# Shaping a nanobody against a Providencia NTF2 family protein

The target is a nuclear transport factor 2 family protein from Providencia, possibly a single domain of it: MTNAQWVTQALNVVLGEDIGSLSVAKQYFSDKYIQVVDGKQINFNEFIAHLQVLKEATESIVITIKSIAEGDGCVHTQHLAKATKKDGSISEFEVFACFQIEDGKIIGHVFNPVINL

The starting binder is a 124-residue nanobody: QVQLQESGGGLVQAGGSLRLSCATSTHLRDLLSVAWFRQAPGKEREFVAVLDLVWGFTDYANSVKNRFTISRDNAKNTVYLQMNSLKPEDTAVYYCAASDEYKYWENSDNYGNWGQGTQVTVSS

The predicted pose of the binder on its target:
């Protein structure tokens, strides 16, 4: 499995199908994980806590990869996150992200949400 | 210490509109979420709306959906609550609250920073 395939699976499972599951997230993400969004740094526990809040606020989140490229230890994605809220309304976000991988786990994630579609 | 200051409250006729502002003493990017709560006399404080400042996700109490909109202006370090189609039942003191932790957004106990409130009165 390539790093790009691994990140694709992580996005679909951890942010989608099994959103908010600590045990599932630990399969893909390191406990050293650091996320940087718009200059704000959050750790693994904060990342999981945020996913649990999003799970409570949504009916589903579906990830669509628009483009993906990998280098040595890094995966870059352009992806859509489509959130269906409990009332059936839709929020959609286009995300440009860089995932850093070490020892088969994601240790870093940098992204800036570009557009609420 | 984050300081929050609400403004924009007042008296308005039913069906009218108001925009509340929540000015923060820090950059919005240093916060994870900003929410609006309201409290009518003799009632518990209730959730109104939340803005997730990291992902841009918004959510609303059922009683205000499609009438209220939460938004932000990062340059002014301000979060807004646009209130349209106001009803007498919307009469309350409105509070903004900010969090630097991810916890369930609708629980007021999960916010460590609060404004002093602004009165909104909707007459029929």

The site combines a helical surface, including target His50, Leu54 and Ala57, with strands bearing Gln35, Val37, Lys40 and Lys85. At the outset, binder Trp55 in CDR2 lies against a largely nonpolar patch formed by target Leu15, His50, Leu51, Leu54 and Phe111. CDR1 touches target Lys40, and CDR3 runs along the helix.

All structures and binding effects here are computed, and none has been tested experimentally. Numbering is sequential along each chain and follows no antibody scheme. Replacements are always in the binder, and each variant is compared with the parent sequence, the best design up to that point.

## The flanks of the site

As a result of Asp59Ile+Tyr102Gly+Lys103Leu, predicted affinity falls. In the parent, binder Tyr102 rests on target Ala49 and His50, while the other two residues only graze the target. The variant has no reliable docked arrangement. Losing the ring may contribute, but the three effects cannot be separated.

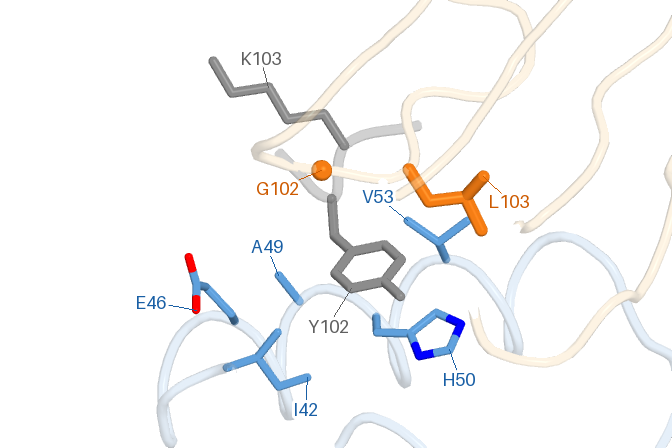
Tyr102Gly and Lys103Leu, overlaid on the parent's pose near target Ala49, His50 and Val53, with old side chains gray, new ones orange and target residues blue. Throughout, dashed lines are the polar contacts of just the one model drawn; the text counts only contacts that most of the models share.

If you make Arg29Asp in CDR1, predicted binding goes down. The arginine only brushes target Asp38 and Lys40, yet without it the binder cannot be placed with confidence. A negative charge near target Asp38 is a plausible cause.

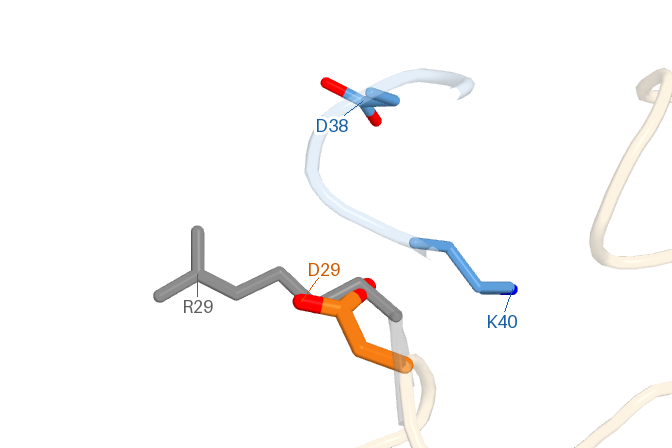
Arg29Asp beside target Asp38 and Lys40.

The Leu32Tyr variant is predicted to bind better than the parent sequence. Leucine contacts only target Lys40. Tyrosine keeps that contact and also reaches target Glu46, forming a hydrogen bond. Its flat ring probably suits the lysine's hydrocarbon stem, while its hydroxyl can meet polar neighbors. This variant becomes the parent.

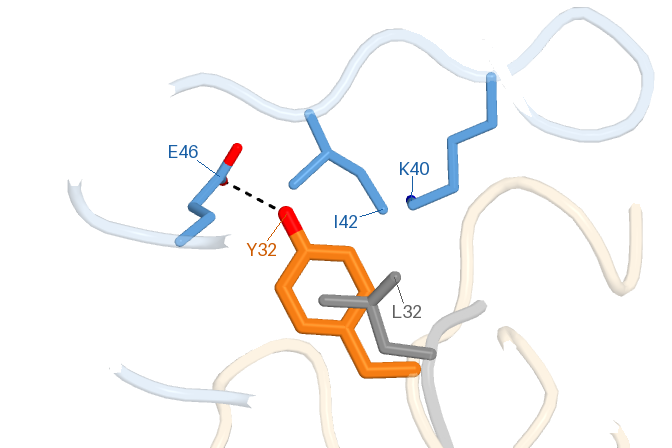
Leu32Tyr with target Lys40, Ile42 and Glu46.

Upon Tyr102Asp+Tyr104Asp+Trp105Val in CDR3, the complex is expected to form more readily. Binder Asp102 gives up tyrosine's contacts with target Glu46 and Ala49 but hydrogen-bonds to His50. Binder Asp104 keeps target Ala57 and loses Glu56, and Val105 makes no lasting contact where tryptophan covered target Val53 and Ala57.

The pose also shifts. Binder Trp55 and the Val54 backbone now hydrogen-bond to target Gln35, while binder Tyr32 and Asp52 lose their bonds to target Glu46 and His50, respectively. No single replacement can take the credit from this comparison, and all three are carried forward.

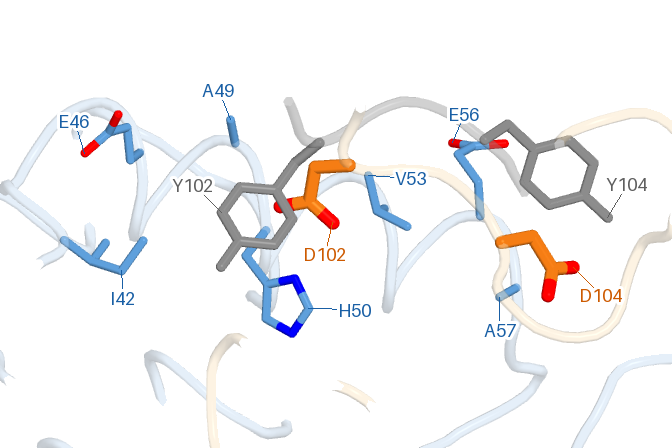
Tyr102Asp and Tyr104Asp near target Glu46, His50, Glu56 and Ala57.

## CDR2 and its neighbors

Asp52Glu+Phe57Ile+Thr58Ser renders the binder less sticky toward the target in the prediction. Position 52 stays marginal, and binder Ile57 touches target Val114 as phenylalanine does. Binder Ser58 keeps the backbone hydrogen bond to target Asn116 but lacks threonine's additional one. CDR1 also loses contacts with target Gly39 and Lys40, so the cost may be spread across the interface.

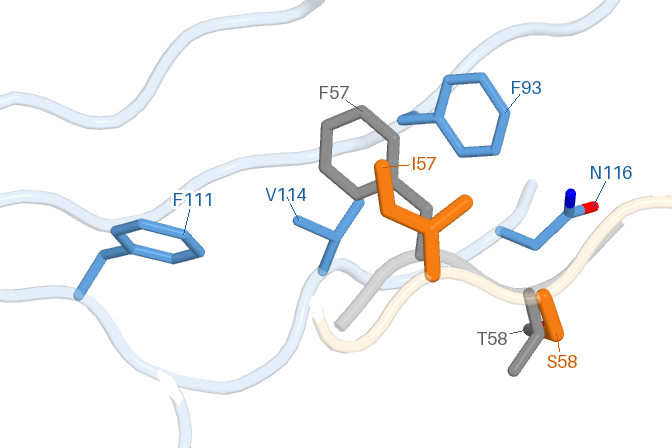
Thr58Ser and Phe57Ile beside target Phe93, Val114 and Asn116.

If Val54Ser+Trp55Phe+Asp102Phe is made, binding is predicted to be poorer. Binder Ser54 trades target His50 for Ile42. Binder Phe55 covers much of the nonpolar patch but loses target Leu15 and, lacking an indole NH, the hydrogen bond to Gln35. Binder Phe102 lies against the helix without bonding to target His50. Any of these losses could matter.

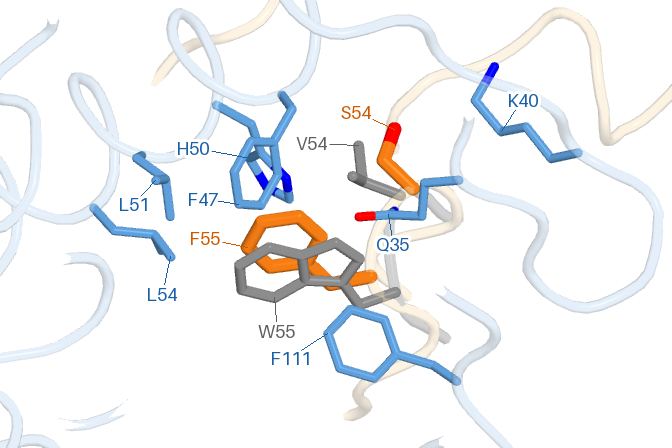
Trp55Phe and Val54Ser among target Gln35, Phe47, His50, Leu51 and Leu54.

As a result of Arg29His+Tyr32Asp+Val54Ala, modelled affinity declines. In the parent, binder Arg29 and Tyr32 hold target Lys40, and Val54 meets target Gln35 and His50. All three smaller residues scarcely reach the target, even though aspartate complements lysine's charge. Binder Trp55 also loses target Leu51, Leu54 and its bond to Gln35, suggesting that its seating depends on the surrounding residues.

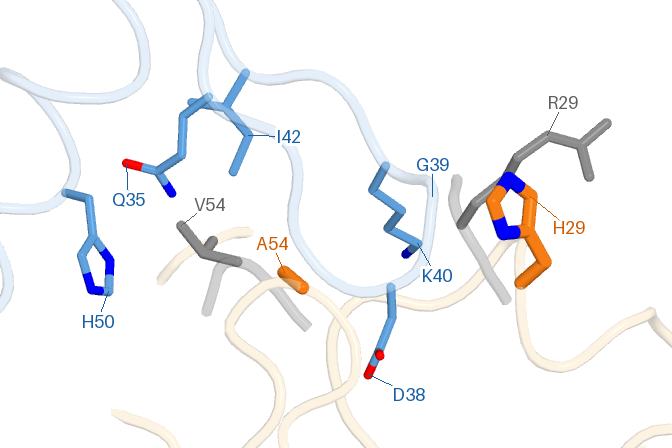
Val54Ala and Arg29His near target Gln35, Gly39, Lys40 and His50.

If you make Val54Ser alone, expected binding drops. Serine finds a hydrogen bond to target Lys40, but valine's contact with target His50 and backbone bond to Gln35 disappear, as does the bond from binder Trp55 to Gln35. The branched, nonpolar valine probably helps position the loop.

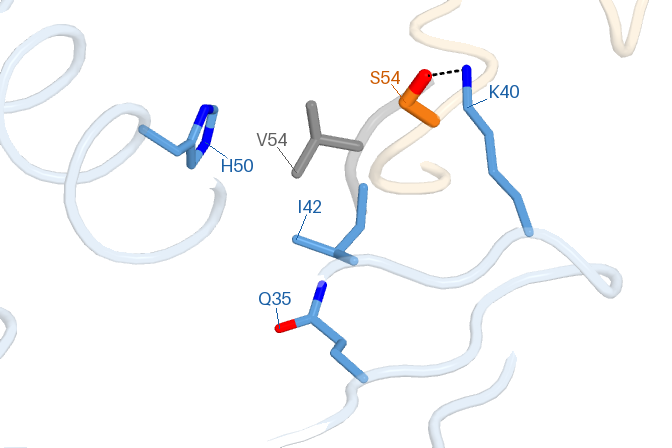
Val54Ser with target Gln35, Lys40, Ile42 and His50.

## In and around the nonpolar patch

The Val105Trp variant is computed to bind about as well as the parent sequence. The restored tryptophan covers target Val53, Leu54 and Ala57, and some hydrogen bonds appear elsewhere, but binder Phe57 leaves target Val114. The added contacts bring no clear benefit, so valine stays.

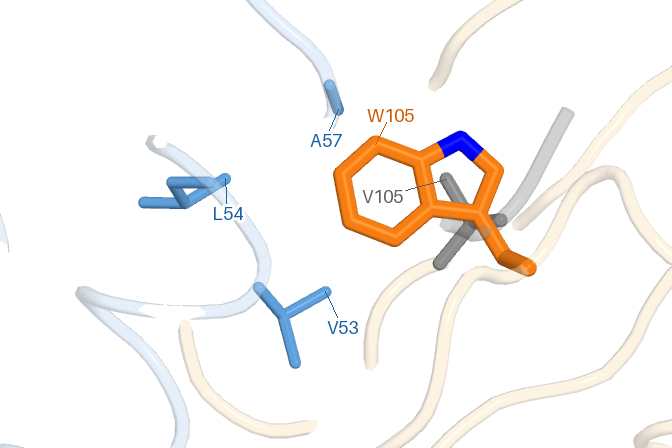
Val105Trp beside target Val53, Leu54 and Ala57.

Upon Gly56Asp, the complex is predicted to form far less readily. Glycine sits just within reach of target Val37 and Val114. Aspartate presses against target Val37 and Pro113 and brings its negative charge close to Asp38, while CDR1 loses contacts with target Gly39 and Lys40. Crowding and repulsion probably both contribute.

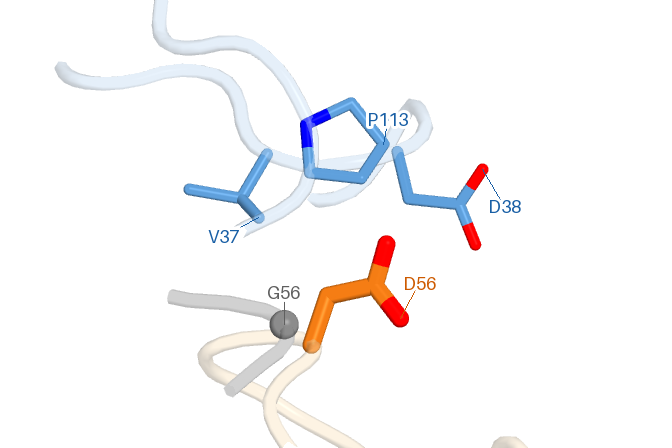
Gly56Asp near target Val37, Asp38 and Pro113.

Trp55Tyr makes the modelled binder much less sticky toward the target. Tryptophan contacts target Leu15, Phe47, His50, Leu51, Leu54 and Phe111 and hydrogen-bonds to Gln35. Tyrosine retains only His50 and Phe111, and binder Val54 loses its bond to target Gln35 too. The smaller ring likely fills the space poorly, and its hydroxyl may be unwelcome among nonpolar side chains.

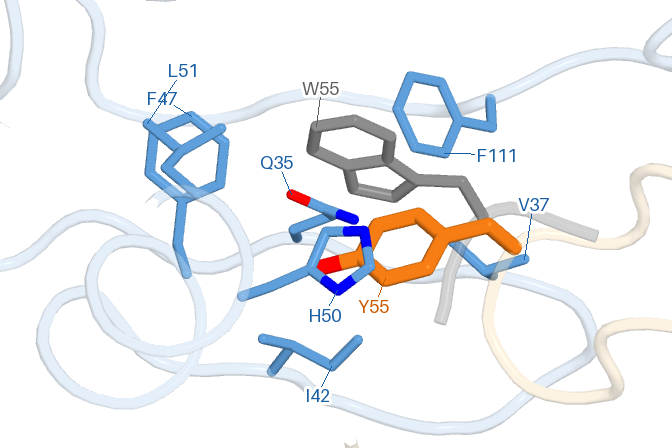
Trp55Tyr among target Gln35, Phe47, His50, Leu51 and Phe111.

## CDR3 along the helix

If Asp102Asn is made, predicted binding is poorer. Asparagine keeps the hydrogen bond to target His50 and adds contacts with Ala49 and the Glu46 backbone, although binder Tyr32 leaves target Lys40. Since the two side chains are similar in shape, the negative charge may be what matters, particularly if the histidine is partly protonated.

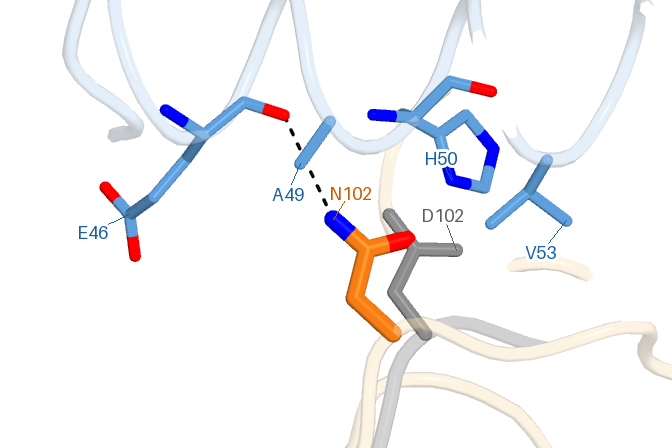
Asp102Asn beside target Glu46, Ala49 and His50.

As a result of Asp104Tyr, predicted affinity rises. Both residues rest on target Ala57, so the contacts alone do not explain the gain. An uncharged ring may cover the alanine's methyl group better than a charged side chain does. This variant, with the original tyrosine restored, becomes the parent.

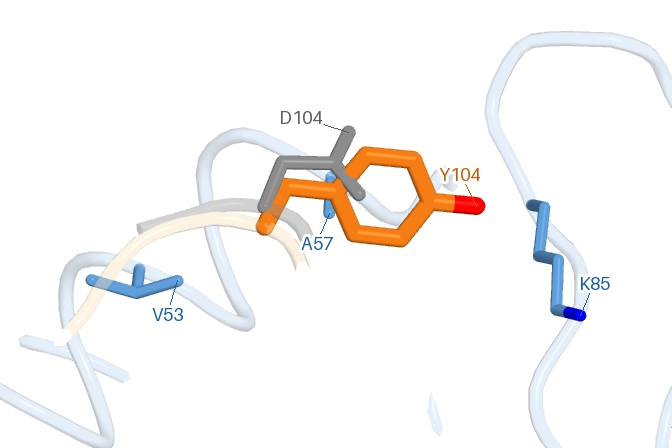
Asp104Tyr near target Val53, Ala57 and Lys85.

If you make Tyr104Arg, computed binding goes down. Arginine keeps target Ala57 and reaches Glu56, but forms no salt bridge there. Meanwhile, binder Glu106 loses its salt bridge to target Lys85, and binder Asp59 its hydrogen bond to target Ser91. With either charge disfavored, this position appears to prefer a neutral ring.

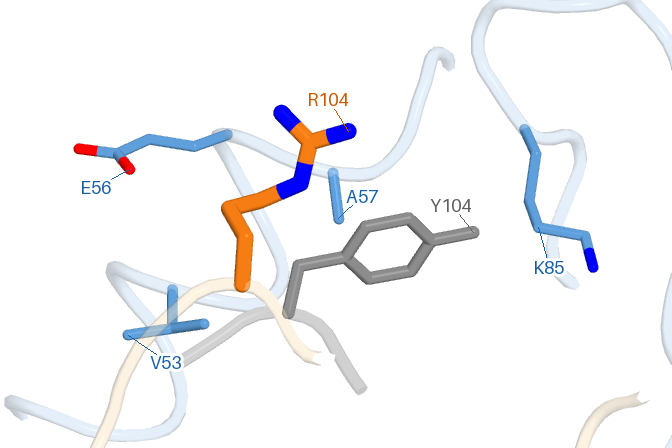
Tyr104Arg with target Glu56, Ala57 and Lys85.

## CDR1 at target Lys40

The Tyr32Leu variant is predicted to bind far worse than the parent sequence. Leucine hardly reaches target Lys40, and binder Arg29 stops packing against it as well. The parent's tyrosine has no hydrogen bond to target Glu46 in this pose, so its value probably lies in the ring's reach and its support of the loop.

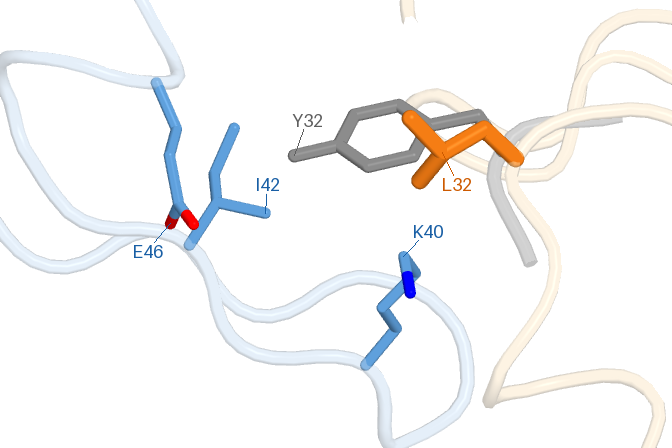
Tyr32Leu beside target Lys40, Ile42 and Glu46.

## The whole interface

The best design overall carries Leu32Tyr+Tyr102Asp+Trp105Val: QVQLQESGGGLVQAGGSLRLSCATSTHLRDLYSVAWFRQAPGKEREFVAVLDLVWGFTDYANSVKNRFTISRDNAKNTVYLQMNSLKPEDTAVYYCAASDEDKYVENSDNYGNWGQGTQVTVSS

It is predicted to bind far better than the starting nanobody, and its interface is modelled with confidence.

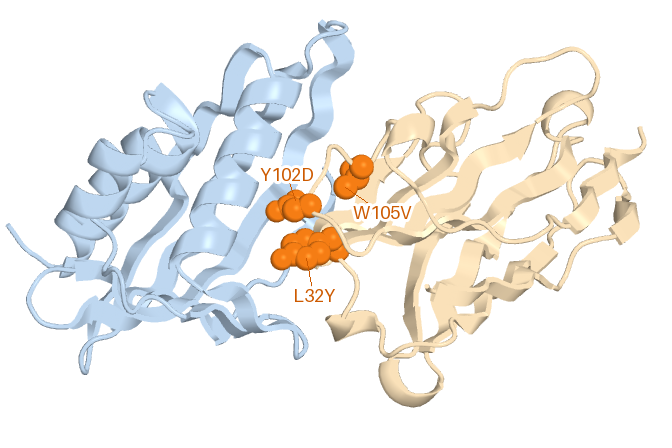
The final complex, with the target pale blue, the binder pale orange and side chains that differ from the start shown as orange spheres.

The predictions favor tryptophan at binder position 55, filling the nonpolar patch and hydrogen-bonding to target Gln35, with valine at 54 and glycine at 56. In CDR1, they favor Arg29 and the ring of Tyr32 against target Lys40. In CDR3, they favor a negative Asp102 at target His50 and an aromatic Tyr104 over target Ala57, while position 105 accepts valine or tryptophan.

Other contacts in the final model are not tested individually. Binder Phe57 lies on target Phe93, Val95 and Val114, and binder Thr58 bonds to target Asn116. Binder Asp59 and Glu106 form salt bridges with target Lys85, as does framework Arg72 with target Asp38.

The predictions argue against acidic residues near target Asp38, smaller side chains at binder positions 32, 54 and 55, removing the charge at 102, and placing either charge at 104.